# Fitting a nanobody to a response regulator receiver

Let us begin with an arginine. It sat on a helix of our target, a response regulator receiver protein from the Terrabacteria group, offering a positive charge and a long stem to pack against. The structures and outcomes here all reflect a prediction model's view of the interface, and none was measured.

The target: MNRKILIVDDEEDVRAIAKLGLEMAAGWNVLTASSGQEALKVAATHKPDVILLDMMMPDMDGRATLQQLKANPATKKIPVILLTAKLQQSDRESFTDMDVAAIFAKPFRPLKLAEQINEVLVAL

The starting nanobody: QVQLQESGGGLVQAGGSLRLSCAASGNTFSIKDMGWYRQAPGKERELVASILSDGSTDYADSVKGRFTISRDNAKNTVYLQMNSLKPEDTAVYYCAAGEGSVIIIRGGLRGLMDYWGQGTQVTVSS

Here is the predicted structure of the unmutated complex.
């Protein structure tokens, strides 16, 4: 299935390798944002099928970005997948209160990313 | 490379009990999450129960209160205690394991499974 994905991460290398992996593995249409504020604008304008959202960003972190995405009627129905380096028990329990579809560990495997996203979307 | 081997399946009367076991071998250091799925004839494979490395569990509504998942991390083995069995529980039961890199949130925490066993038949007769 051809999908439109928004990748939100302040690190250029992370955005580039994720974009390349999704394009190579699935031919998906990949948008990027380097900040939470940019992500809000891109999501409202382009209405991606799913947002991959980094937890740790300077200025506006992933939790704050998520809250605003879900407060906006234009974007609140877009599934969000969080990216995090911390998938330990204490972190996992805090995620159950968040309105997200899944959590992916960083570092991720670029060529498996599309398959993993598909598994999340099918489970919705 | 992880290999999963189920055991404990068989024929049992309705109302009875079975205990399934699944042992992981190979590169088991990478395993974080384990679980049981089942597939009845003509139906899609469905989650029965899963357990994360921290002990968190998730159960299908159809088995809550009757089935209990547990694991022995030292032995890399997961168990499914199935009580009060019904003919509707008849299926091939598959052990599954995941590396914990993806957690799906749907009413609870469920790890995405990377490895699957060959399955063990459970038949519940009336």
């Amino acid at each position: 299935m051809n999908r439109k994905i928004l990748i939100v991460d302040d690190e250029e290398d992370v955005r580039a390798i994720a974009k390349l992996g999704l394009e190579m593995a699935a031919g998906w249409n990949v948008l990027t944002a380097s900040s939470g504020q940019e992500a809000l604008k891109v999501a409202a304008t382009h209405k991606p099928d799913v947002i991959l959202l980094d937890m740790m960003m300077p200025d506006m972190d992933g939790r704050a970005t998520l809250q605003q995405l879900k407060a906006n009627p234009a974007t609140k129905k877009i599934p969000v997948i969080l990216l995090t380096a911390k998938l330990q028990q204490s972190d996992r329990e805090s995620f159950t209160d968040m309105d997200v579809a899944a959590i992916f560990a960083k570092p991720f495997r670029p060529l498996k990313l599309a398959e993993q996203i598909n598994e999340v979307l099918v489970a919705l | 490379q992880v290999q999963l081997q189920e055991s404990g399946g068989g024929l049992v009367q309705a109302g009875g009990s079975l205990r399934l076991s699944c042992a992981a071998s190979g590169n088991t250091f990478s395993i974080k999450d384990m679980g049981w799925y089942r597939q009845a004839p003509g139906k899609e494979r469905e989650l029965v129960a899963s357990i994360l490395s921290d002990g968190s569990t998730d159960y299908a509504d159809s088995v809550k209160g009757r089935f209990t998942i547990s694991r022995d991390n030292a032995k890399n083995t997961v168990y499914l205690q199935m009580n009060s069995l019904k003919p509707e529980d008849t299926a091939v039961y598959y052990c599954a394991a995941g590396e914990g890199s993806v957690i799906i949130i749907r009413g609870g925490l469920r790890g995405l499974m990377d490895y699957w066993g060959q399955g063990t038949q459970v038949t519940v007769s009336s």

Numbering runs sequentially along each chain, without an antibody scheme. That arginine was target Arg92, paired with the binder's Asp33 in CDR1, while the binder's CDR3 ran along target strand residues Ile103 to Ala105. Every round mutated the parent sequence, meaning the best design so far, and mutated positions always belong to the binder.

## Round 1

We start with Leu52 to Trp, Ser101 to Trp and Ile105 to Trp. Leu52, in CDR2, had rested on target Arg92, while the other two made backbone hydrogen bonds to target Ala105 and Ala101, respectively. Think of this trio as a large predicted downgrade to binding. No reliable pose emerged, perhaps because three bulky rings crowded the backbone pairing.

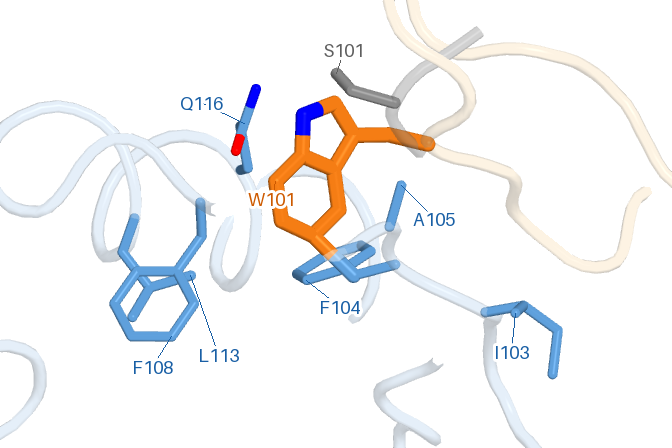
Ser101 to Trp near target Phe104 and Ala105, with the old side chain gray, the new one orange and target residues blue. These views use one predicted model apiece and draw its polar contacts as dashes; the discussion ignores those that don't recur across predictions.

## Round 2

Next came Leu52 to Glu, Asp54 to His and Ser101 to Val. The old residues met target Arg92, Gln89 (faintly) and Ala105, respectively. As for this binder, it was predicted to hold the target more loosely. Glu52 gained a salt bridge to Arg92, His54 still grazed Gln89, and Val101 kept the backbone bond while packing against Ala105. These contacts did not explain the loss.

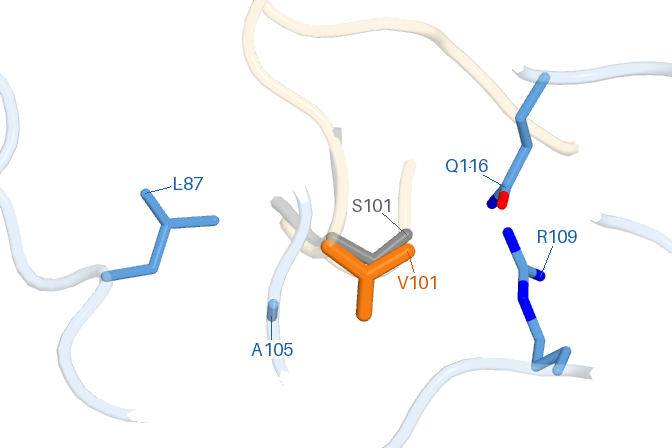
Ser101 to Val near target Leu87 and Ala105.

## Round 3

The mutations were Val102 to His, Ile103 to Glu and Leu112 to Tyr. Val102 had touched target Phe104 and Gln116, Ile103 target Arg92 and Ile103, and Leu112 target Gln116 and Glu119. The variant was expected to lose much of its affinity. It found no convincing placement, possibly because polar groups replaced greasy packing surfaces.

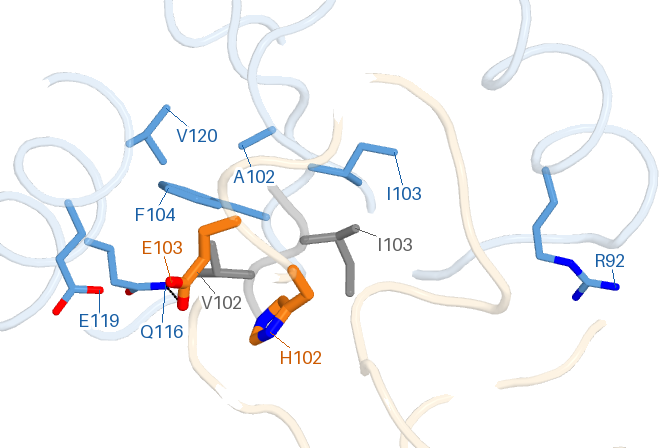
Ile103 to Glu and Val102 to His near target Arg92, Ile103 and Phe104.

## Round 4

This round combined Arg106 to Gly, Leu109 to Met and Tyr115 to Asp. Arg106 had bonded to the backbone of target Ala123, Leu109 lay against target Arg92 and Thr96, and Tyr115 had no stable partner. Against the target, this form performed better in prediction and became the parent sequence.

Gly106 let go, Met109 kept the leucine's partners, and Asp115 formed a salt bridge with target Arg109. The pose also shifted: binder Gly100 bonded to Arg92 through its backbone, and Ser101 now packed against Phe104. The new charge pair plausibly helped, although it was never isolated.

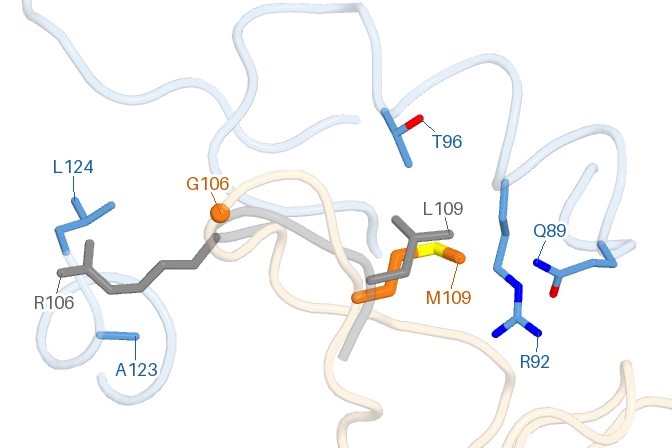
Leu109 to Met and Arg106 to Gly near target Arg92, Thr96 and Ala123.

## Round 5

Now consider Gly100 to Pro, Ser101 to Leu and Ile104 to Leu. The first two held target Arg92, Phe104 and Ala105, while Ile104 bonded to the backbone of target Ala101 and packed around it. This variant probably bound far worse, by prediction. No dependable pose remained. Proline restricts the backbone and leucine lacks a hydroxyl, so either could have upset the hydrogen bonding.

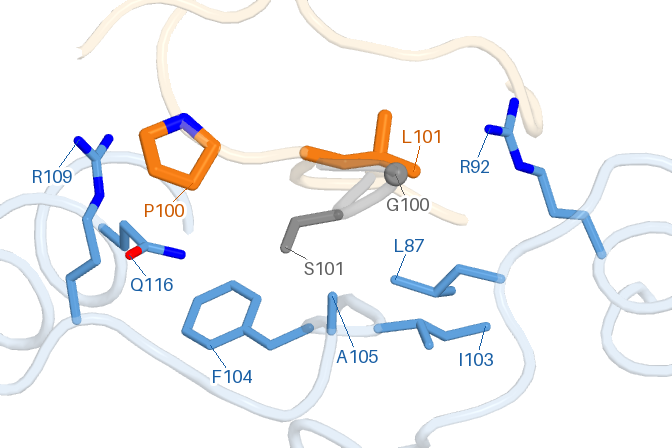
Ser101 to Leu and Gly100 to Pro near target Arg92, Phe104 and Ala105.

## Round 6

Asp33 to Asn, Gly100 to Gln and Ile104 to Phe altered two partners of target Arg92 and one of Ala101. Built from the parent sequence, this was computed to be much the weaker binder. Its placement was uncertain. Losing the charge, or adding bulk near the strand, may have been responsible.

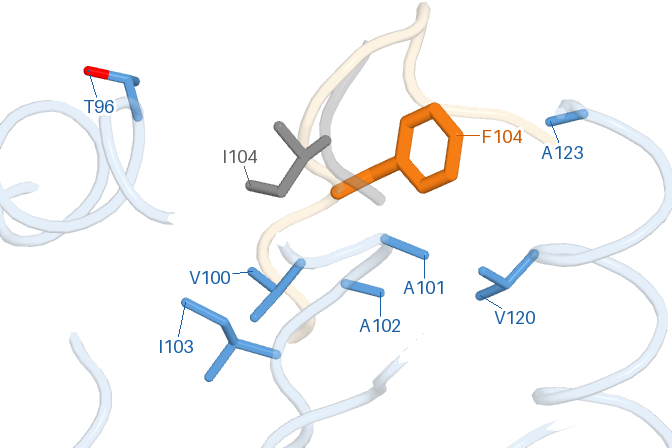
Ile104 to Phe near target Val100, Ala101 and Ile103.

## Round 7

Here we had Ile103 to Gln, Gly108 to Arg and Gly111 to Pro. Ile103 now lay against target Glu119, Val120 and Ala123, and neither glycine had a lasting contact. Think of these mutations as a predicted upgrade, and they were carried forward.

Gln103 kept only Val120, Arg108 and Pro111 stayed unengaged, and binder Asp114 gained a hydrogen bond to target Gln116. The contacts explained little, though replacing two glycines may have steadied the loop.

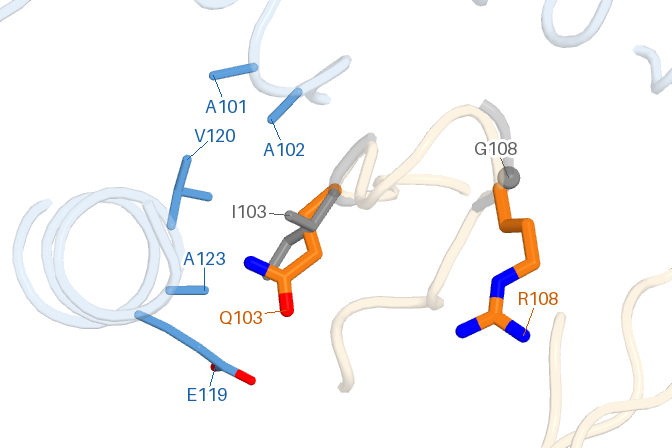
Ile103 to Gln and Gly108 to Arg near target Glu119, Val120 and Ala123.

## Round 8

Leu52 to Trp and Ser101 to Trp returned, alongside Gln103 to Asp. Leu52 had been brushing target Gln89 and Arg92, Ser101 held Phe104 and Ala105, and Gln103 touched Val120. This binder was modelled as gripping far more loosely. Again no trustworthy pose appeared, consistent with tryptophan being too large at one or both positions.

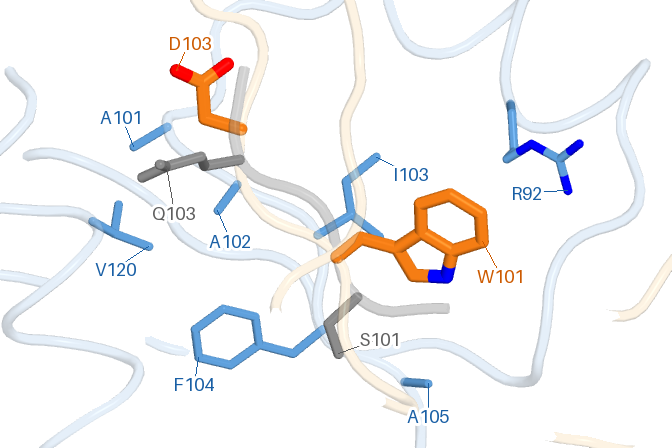
Ser101 to Trp and Gln103 to Asp near target Phe104, Ala105 and Val120.

## Round 9

The mutations were Glu99 to Lys, Ile105 to Ser and Leu112 to Phe. Glu99 had a salt bridge with target Arg109, Ile105 was unengaged, and Leu112 touched target Phe104 and Glu119. The variant was expected to lose affinity. Phe112 additionally reached Gln116 and Val120, and Ser105 grazed Ala123. But Lys99 put a positive charge beside Arg109, a likely source of repulsion.

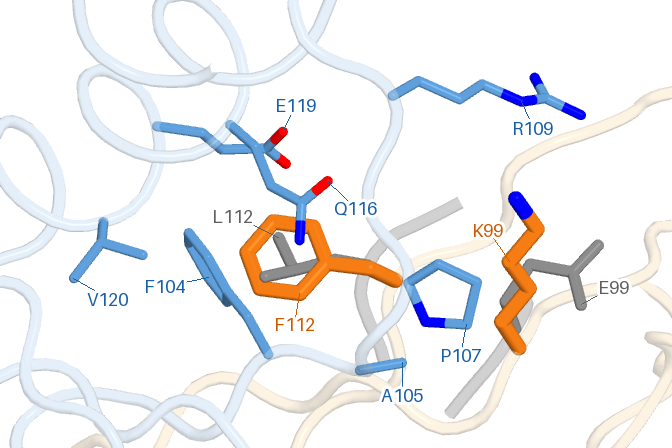
Leu112 to Phe and Glu99 to Lys near target Phe104, Arg109 and Val120.

## Round 10

Asp33 to Gln, Glu99 to Ile and Ser101 to Tyr changed the partners of target Arg92, Arg109 and Ala105, respectively. Against the target, this form performed far worse in prediction. Gln33 only skimmed Arg92, and Ile99 merely leaned on Arg109. Tyr101 spread as far as target Phe108 and Gln116 but lacked the bond to Ala105. Extra packing apparently could not replace the lost polar links.

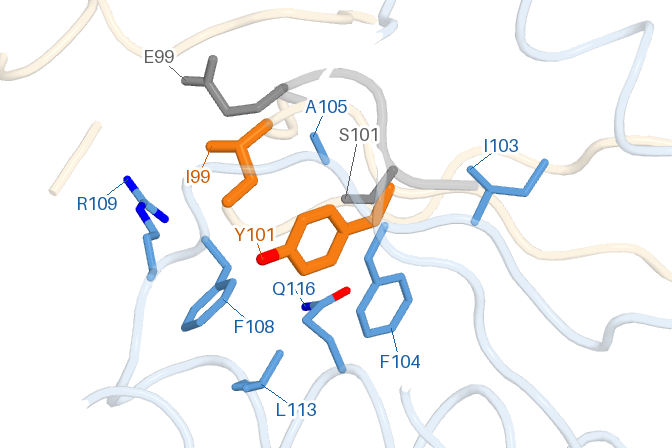
Ser101 to Tyr and Glu99 to Ile near target Phe104, Phe108 and Arg109.

## Round 11

Next were Glu99 to Ile, Gly107 to Ala and Leu112 to Phe. The old residues paired with target Arg109, grazed Thr96, and touched Phe104 and Glu119, respectively. This variant probably bound better, by prediction, and became the parent sequence.

Ile99 settled on target Ala105, Ala107 had no steady partner, and Phe112 covered Phe104, Gln116, Glu119 and Val120. Broader nonpolar packing was a plausible reason, with binder Asp115 still answering Arg109. Ile99 and Phe112 had each appeared in a losing variant, so their companions evidently mattered.

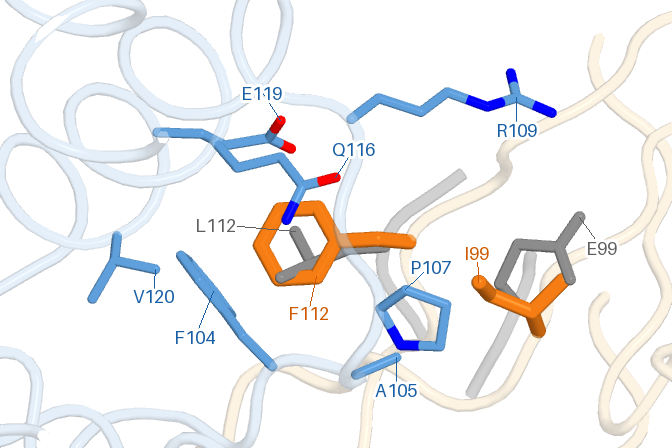
Leu112 to Phe and Glu99 to Ile near target Phe104, Ala105 and Val120.

## Round 12

Asp33 to Ser, Ile99 to Val and Ile104 to Val trimmed residues that met target Arg92, Ala105, and Thr96 with Ile103, respectively. Set beside its parent sequence, this was much the weaker binder in the model. Val99 kept Ala105, and Val104 kept its backbone bond but packed against Ala101 and Ala102 instead. Ser33 lost Arg92 altogether, perhaps the main cost.

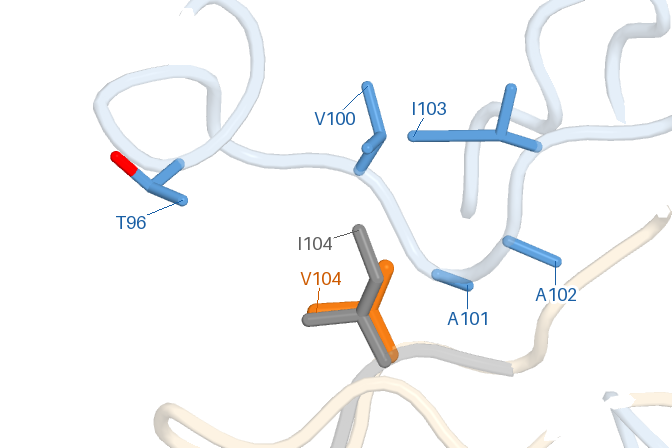
Ile104 to Val near target Thr96, Ala101 and Ile103.

## Round 13

Then came Asp33 to Glu, Ile104 to Tyr and Asp114 to Tyr. Asp33 had held target Arg92, Ile104 the surface around Ile103, and Asp114, through its backbone, Arg109. Think of this set as a steep predicted downgrade. No credible pose formed. Glutamate kept the charge, so its extra length or the tyrosines' bulk may have interfered.

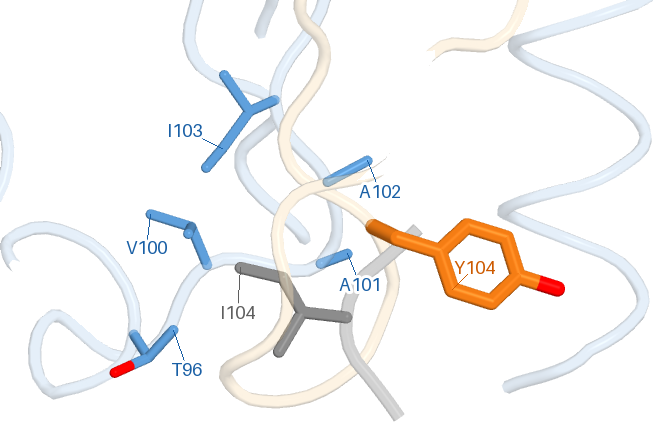
Ile104 to Tyr, laid onto the earlier design's pose, near target Thr96 and Ile103.

## Round 14

Take Asp33 to Val, Ser101 to Thr and Val102 to Ile. Asp33 paired with target Arg92, Ser101 held Phe104 and Ala105, and Val102 touched Arg92 while bonding to the backbone of target Ile103. This binder was predicted to attach far more loosely. The model could not place it confidently. The missing charge was one suspect, and crowding along the strand another.

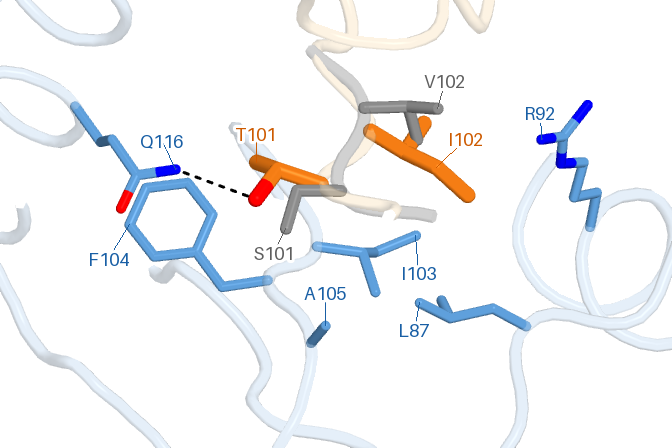
Val102 to Ile and Ser101 to Thr near target Arg92, Ile103 and Phe104.

## Round 15

The mutations were Leu52 to Glu, Ile99 to Tyr and Phe112 to Leu. Leu52 had brushed target Gln89 and Arg92, Ile99 sat on Ala105, and Phe112 spanned Phe104 to Val120. The variant was expected to lose a great deal of affinity. Glu52 bridged to Arg92, but binder Ser53 lost its bond there. Tyr99 made only glancing contacts, and Leu112 gave up Gln116 and Val120. Thinner packing probably outweighed the added bridge.

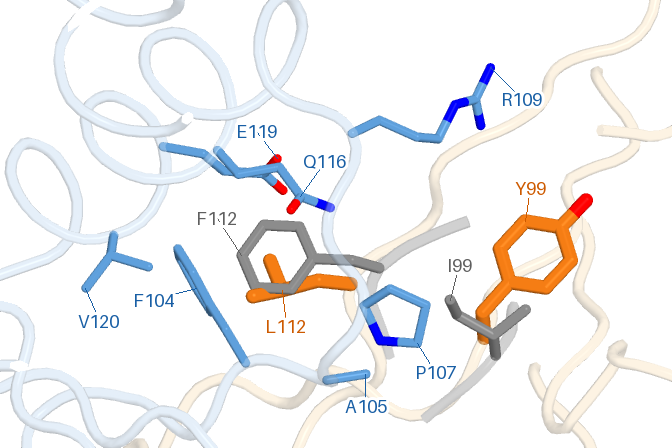
Phe112 to Leu and Ile99 to Tyr near target Ala105, Gln116 and Val120.

## What this target wants

The best design came from round 11 and carried the mutations of rounds 4, 7 and 11. It was predicted to bind far better than the starting nanobody, with a confidently modelled interface.

Its sequence: QVQLQESGGGLVQAGGSLRLSCAASGNTFSIKDMGWYRQAPGKERELVASILSDGSTDYADSVKGRFTISRDNAKNTVYLQMNSLKPEDTAVYYCAAGIGSVQIIGARMRPFMDDWGQGTQVTVSS

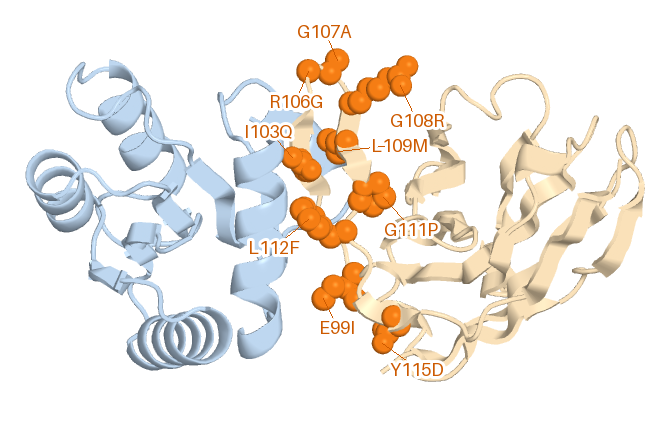
The whole final complex, with the target pale blue, the binder pale orange and side chains that differ from the start as orange spheres.

Mutations always came in groups, so single-position lessons remain inferences. The predictions favor acidic partners for both target arginines: binder Asp33 for Arg92, supported by Ser53, Gly100 and Met109, and binder Asp115 for Arg109. Along the target strand, they favor a small Ser101, with Val102 and Ile104 supplying backbone bonds and branched nonpolar packing. They also favor Ile99 against target Ala105, and an aromatic Phe112 between target Phe104 and the helix bearing Val120.

They argue against replacing binder Asp33 or Ile104, enlarging Gly100 or Ser101, and placing a positive charge beside target Arg109. An extra salt bridge from binder position 52 appeared only in variants predicted to bind worse.